Our target was a CRAL-TRIO domain-containing protein from a Flavobacteriales bacterium, with this sequence: MCQICFDEPGSHSFYFLKNENDVNYYYTCPAMASKYWDTEGIINHYEEILDLNGDKPWIWVFDSKDFGLKHSLQTGVAFGILQILKDKYGKHLNEIQIINPSIYIKSMYTVIYPFLTEELIDIIKWVY

We began with a 64-residue minibinder: HETSEEEFKRLFGILRKLAGEAAKKLKVAKKAGTLEEVAKLLRAEFTKASNQLADEYAEWEKQQ

The site was largely helical. On one side lay the target's Leu69, Leu73, Thr75, Phe79 and Gln83, and on the other a stretch from Ile103 through Ser107 and Val111 to Pro114 and Phe115. The binder laid two helices across it. To keep the chains apart, remember that every residue I name from 69 upward belongs to the target.

All the structures and binding effects here came from computation, and none was measured. Each step mutated the best design so far, which I will call the parent sequence, and was compared with it.

We start with R16K+R43L. Arg16, on the binder's first helix, grazed the target's Thr110 and Val111, while Arg43, on the second, lay against Phe79 and Phe115 and hydrogen-bonded to Gln83. After these mutations, the predicted affinity was much lower. Lys16 made only glancing contact. Leu43 kept the aromatic neighbors without the hydrogen bond, and the binder's Glu36 lost its salt bridge to Lys86. Neither mutation could be singled out.

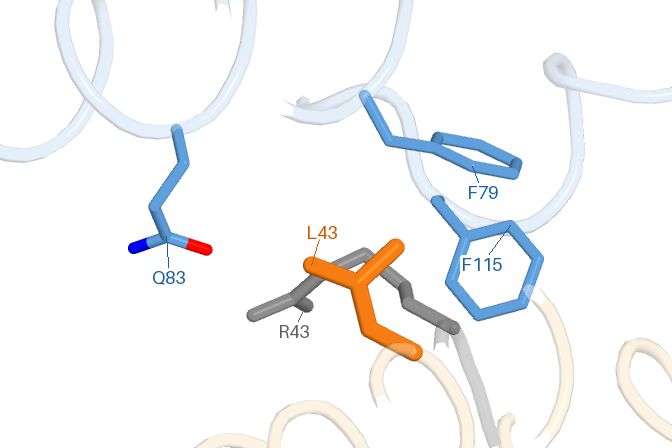
Here is R43L, with the old side chain gray, the new one orange, and the target's Phe79, Gln83 and Phe115 blue. Here and below, any dashes link polar atoms that lie close in one sampled model; the discussion ignores those that don't recur across predictions.

R16M changed only the arginine that skimmed Thr110 and Val111. The computed outcome was a strongly destabilized complex. Methionine actually settled more closely against both residues, so the contacts did not explain the loss.

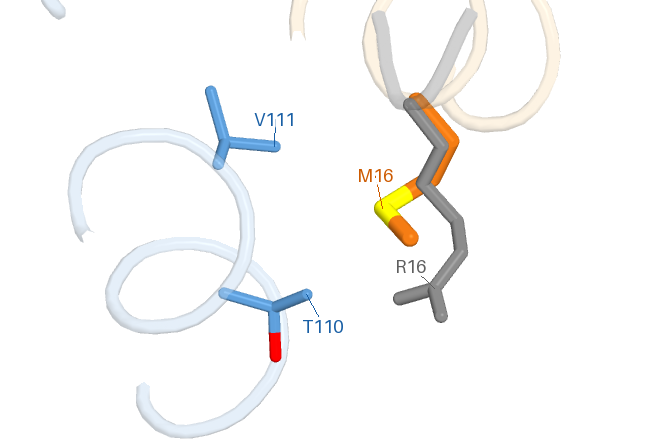
This is R16M beside the target's Thr110 and Val111.

F8T+F12T replaced two rings on the first helix. Both had touched Leu69 and Ser107, with Phe8 also reaching Ile103 and Tyr104, and Phe12 reaching Ser72 and Val111. Predicted binding with this pair worsened. Thr8 retained Leu69 and Tyr104, while Thr12 hardly reached the target. The short side chains probably left surface uncovered, a cost that a new hydrogen bond from Arg16 to Ser107 did not repay.

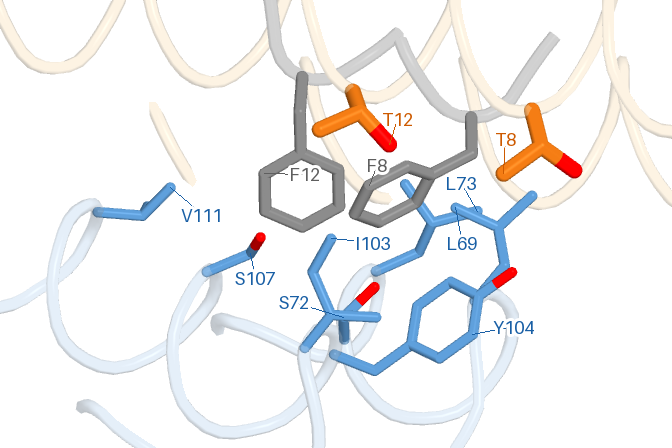
F8T+F12T appears among target residues including Leu69, Tyr104, Ser107 and Val111.

R43L+L53V altered the arginine beside Phe79, Gln83 and Phe115, along with a second-helix leucine that brushed Leu73. Were this pair adopted, the target would be expected to be held far more weakly. Val53 gained packing against Leu73, but Leu43 retained only Phe79, the binder's Leu42 left Phe115, and the Glu36 salt bridge disappeared. Those losses may have outweighed the gain.

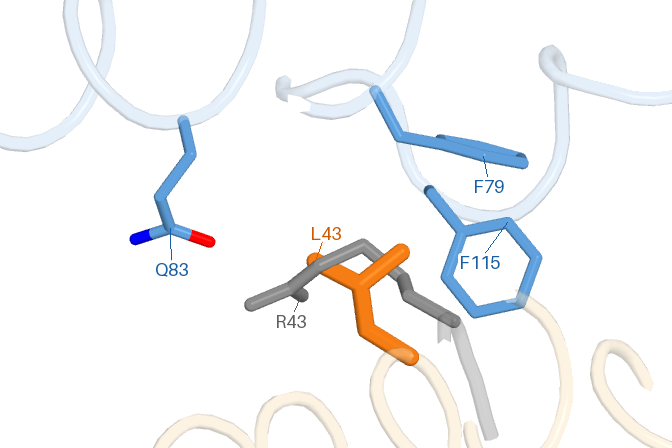
We see R43L with the target's Phe79, Gln83 and Phe115.

L26H replaced a first-helix leucine that rested on the target's Pro114 and Phe115. Relative to the parent sequence, it greatly weakened the modelled association. The variant could not be placed reliably, so I have no new contacts to describe. A polar imidazole was plausibly a poor substitute for leucine on that nonpolar patch.

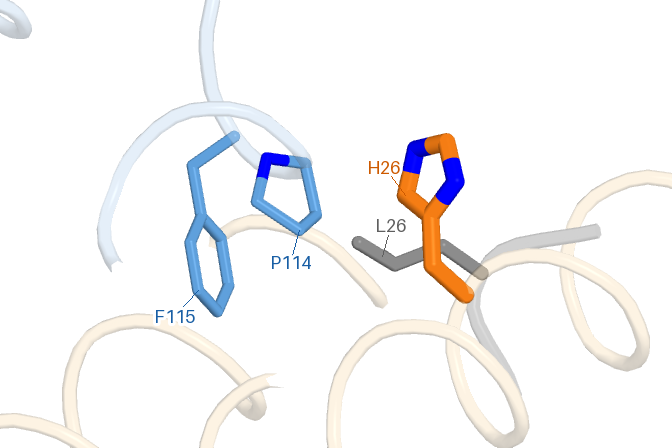
The L26H variant is laid onto the parent's pose, by the target's Pro114 and Phe115.

F46W enlarged a second-helix ring that sat against Thr75, Phe79 and Val111. It was evaluated for its effect on binding, and the prediction was strongly unfavorable. No dependable arrangement of the complex emerged. My inference is that the indole was too bulky for the space between those target residues.

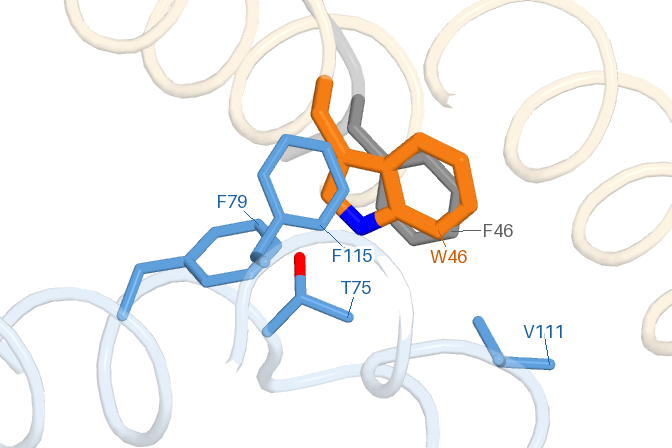
This view shows F46W with the target's Thr75, Phe79, Val111 and Phe115.

A19M+T47N involved both helices. Ala19 had touched Val111, while Thr47 had hydrogen-bonded to Thr75 and lain against Gly76. After the two mutations, computed affinity was far lower, and the binding geometry was uncertain. Methionine may have crowded the interface, or asparagine may have missed the hydrogen bond, but this step could not separate them.

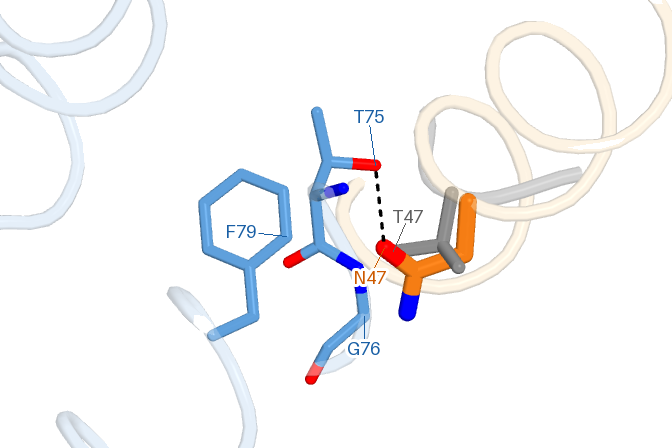
T47N is shown near the target's Thr75, Gly76 and Phe79.

R43S+S50V changed the arginine spanning Phe79, Gln83 and Phe115, and a second-helix serine that hydrogen-bonded to Thr75 and the backbone of Leu73. The predicted outcome was a much less stable complex, with no trustworthy pose. Valine has no hydroxyl for those bonds and serine lacks arginine's reach, so either mutation could have contributed.

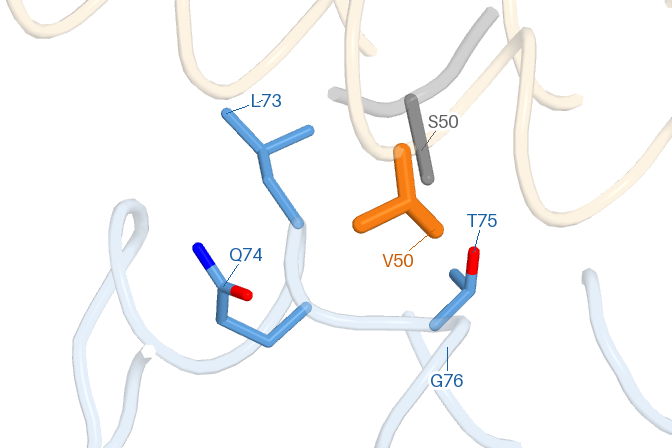
With the variant laid onto the parent's pose, S50V appears beside the target's Leu73, Gln74, Thr75 and Gly76.

The next step, A19L, changed just the alanine facing Val111. Modelled binding with leucine worsened sharply, and the binder found no well-defined position. That suggested the helix passed so close to the target here that there was room for little more than a methyl group.

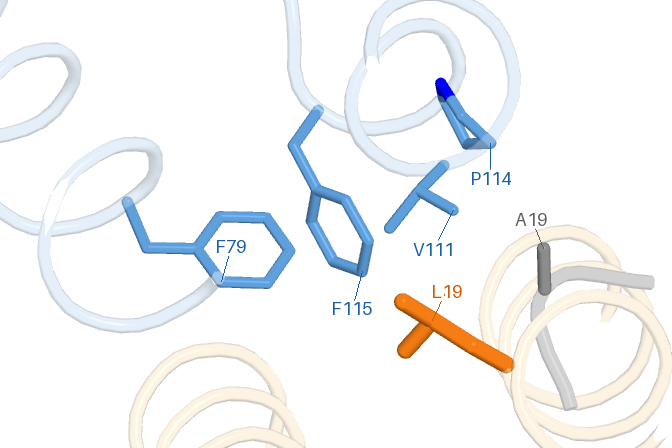
Here is A19L among the target's Phe79, Val111, Pro114 and Phe115.

L53Y put an aromatic ring where leucine had lightly touched the target's Leu73. If it were adopted, the predicted hold on the target would be much weaker. Yet Tyr53 packed against Leu73, and the binder's Tyr57 picked up Lys70. The contacts offered no clear reason for this result.

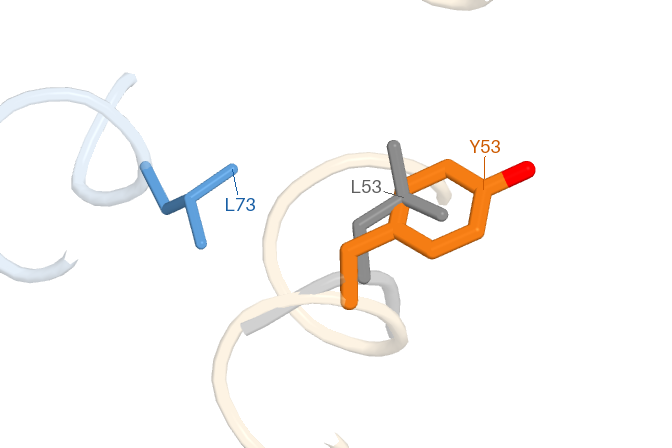
L53Y is drawn next to the target's Leu73.

F8L+T47S trimmed the ring that covered Leu69, Ile103, Tyr104 and Ser107, and the threonine that engaged Thr75 and Gly76. Compared with the parent sequence, the pair markedly weakened the computed association. Leu8 now faced Leu69, Lys70 and Leu73, while Ser47 lost the hydrogen bond and merely skimmed Phe79. Other second-helix contacts also fell away, suggesting that the whole binder had shifted.

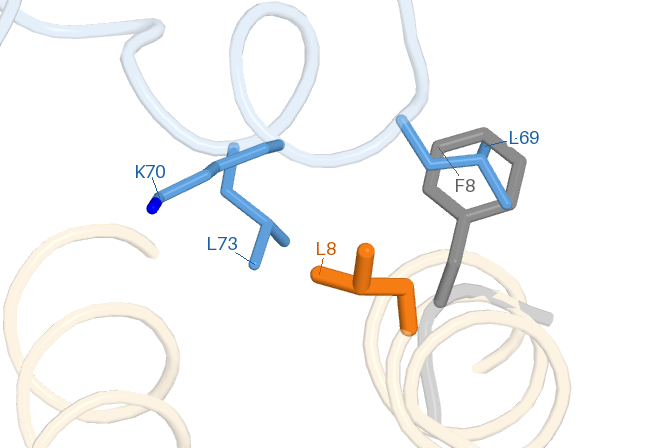
With the old binder laid onto the new pose, F8L appears by the target's Leu69, Lys70 and Leu73.

A19F brought a ring to the alanine position against Val111. When its effect on binding was computed, the call was strongly unfavorable. The pose was unresolved, as it had been with leucine and in the pair containing methionine. All three results fitted the idea of a tight gap at position 19.

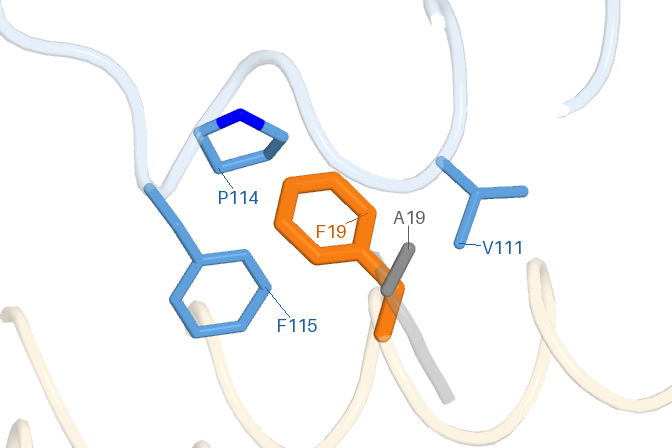
This is A19F with the target's Val111, Pro114 and Phe115.

L26A shortened the leucine lying on Pro114 and Phe115. After this mutation, the expected affinity was much lower, and no reliable complex was obtained. Alanine was presumably too short to cover the patch. Taken with histidine, it suggested that position 26 needed both reach and nonpolar character.

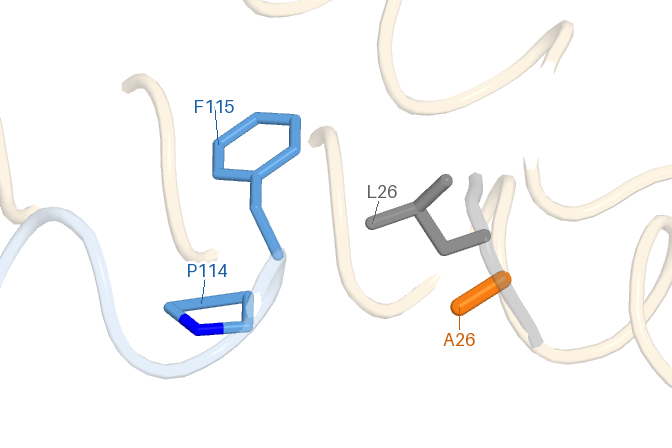
The L26A variant is overlaid on the parent's pose, near the target's Pro114 and Phe115.

A23G removed a first-helix methyl group that met Pro114. The modelled outcome was a severe destabilization of the complex. Gly23 scarcely reached the proline, and although some contacts formed elsewhere, the binder's Ala22 lost Phe115 and Phe8 lost Tyr104. Both the missing packing and glycine's poor support of helices may have mattered.

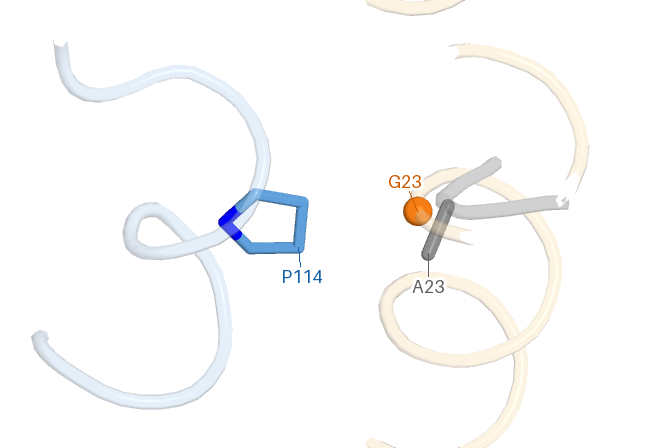
We see A23G beside the target's Pro114.

F8T+R43L changed the ring over Leu69, Ile103, Tyr104 and Ser107 together with the arginine at Phe79, Gln83 and Phe115. Predicted binding with the pair worsened greatly, and the placement was too uncertain to read contacts from. Shortening side chains in two separate regions may have left too little to anchor the binder. The starting design was still the parent sequence.

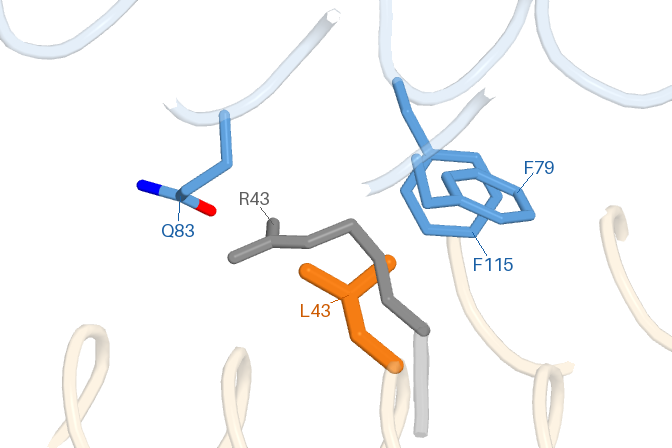
R43L is shown against the target's Phe79, Gln83 and Phe115.

F46I exchanged the ring against Thr75, Phe79 and Val111 for a branched aliphatic side chain. With this mutation adopted, the target was predicted to be held more tightly, and the variant became the parent sequence. Ile46 kept Thr75 and Phe79 and met Phe115 in place of Val111, while the binder's Arg16 gained a hydrogen bond to Ser107. A smaller hydrophobic residue may have let the helices seat better, which would also fit the tryptophan result.

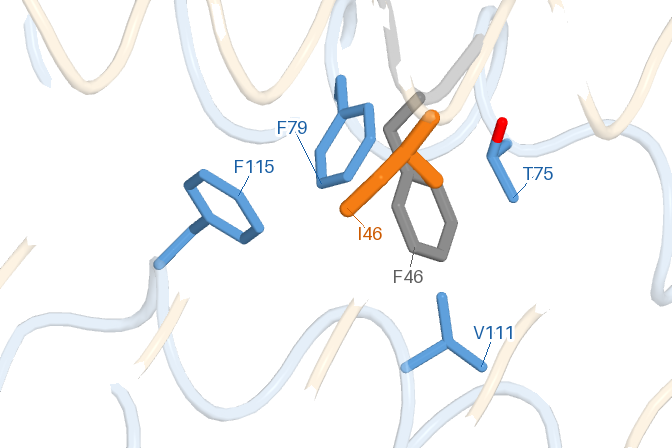
Here is F46I among the target's Thr75, Phe79, Val111 and Phe115.

On that background came S4E+R16F, both in the first helix. Ser4 had just brushed Leu69, and Arg16 had its hydrogen bond to Ser107. Relative to the parent sequence, the pair strengthened the predicted association, so both mutations were carried forward. Glu4 only grazed Leu69 and Tyr104, whereas Phe16 spread across Ser107, Thr110 and Val111. A flat ring may have suited that surface in a way flexible methionine had not. Still, neither mutation was tested alone, and the background had changed, so the credit stayed with the pair.

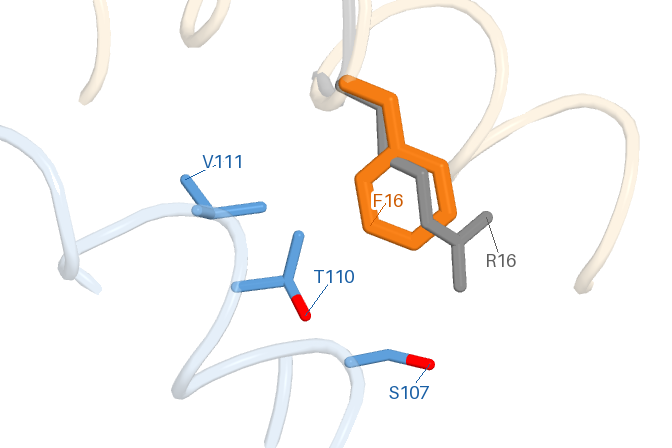
This view shows R16F with the target's Ser107, Thr110 and Val111.

R43M replaced the arginine that still lay along Phe79 and Phe115 and bonded to Gln83. It was assessed for its effect on binding, and the computed call was about neutral, so the parent sequence stayed. Met43 kept both aromatic contacts without the hydrogen bond, and the binder's Glu36 came near the like-charged Asp87. This suggested that a long, unbranched side chain mattered more than the bond to Gln83. Leucine and serine lacked that shape, though they had appeared only in pairs.

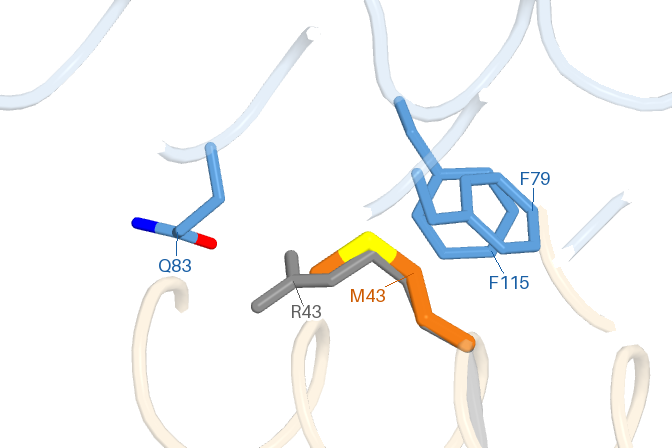
R43M appears with the target's Phe79, Gln83 and Phe115.

I46L moved the branch point of the side chain touching Thr75, Phe79 and Phe115. After this mutation, predicted affinity was about the same, and isoleucine was retained. Leu46 kept both phenylalanines and traded Thr75 for Val111, so the pocket seemed to accept either medium-sized aliphatic shape.

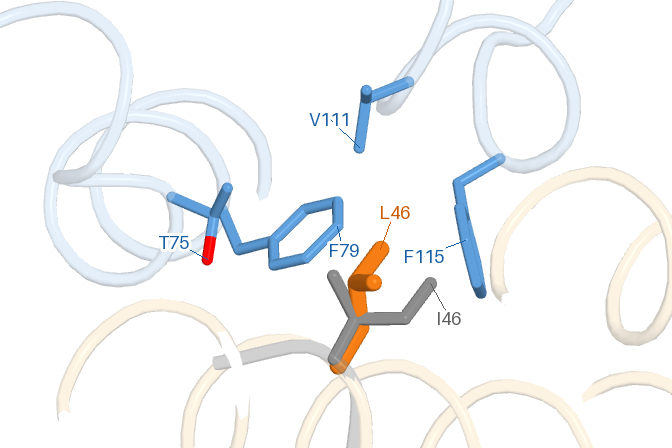
I46L is drawn among the target's Thr75, Phe79, Val111 and Phe115.

The best design overall was therefore S4E+R16F+F46I, with a confidently modelled interface and far better predicted binding than the start: HETEEEEFKRLFGILFKLAGEAAKKLKVAKKAGTLEEVAKLLRAEITKASNQLADEYAEWEKQQ

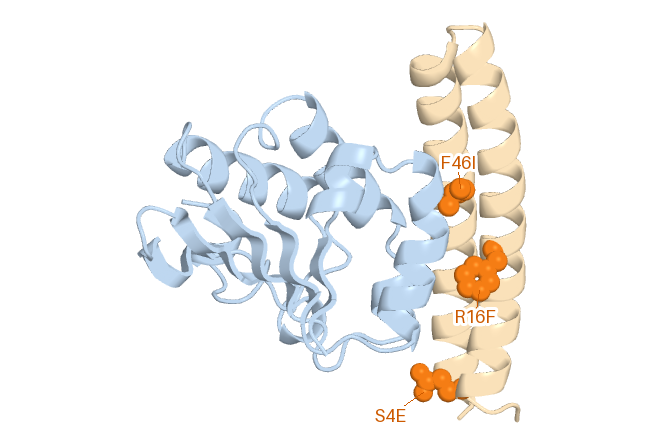
In the whole final complex, the target is pale blue, the binder is pale orange, and the side chains changed by S4E+R16F+F46I are orange spheres.

So what did this target want from a binder? Along the first helix, the predictions favored nonpolar side chains matched in size to the surface. Phe8 and Phe12 covered the target from Leu69 across to Ser107, and Phe16, introduced alongside Glu4, extended that cover over Thr110 and Val111. Alanine suited positions 19 and 23, close against Val111 and Pro114, and leucine at 26 reached Pro114 and Phe115.

On the second helix, they favored a long side chain at 43, arginine or methionine, across the target's Phe79 and Phe115, with isoleucine or leucine beside it at 46. The best design also kept Thr47 and Ser50 as hydrogen-bonding partners for Thr75 and the Leu73 backbone, although neither was ever changed alone.

The predictions argued against bulk at 19, glycine at 23, histidine or alanine at 26, tryptophan at 46, and shrinking the rings at 8 and 12 together. They also disfavored methionine at 16 and tyrosine at 53, where closer contact with the target came with much weaker predicted binding.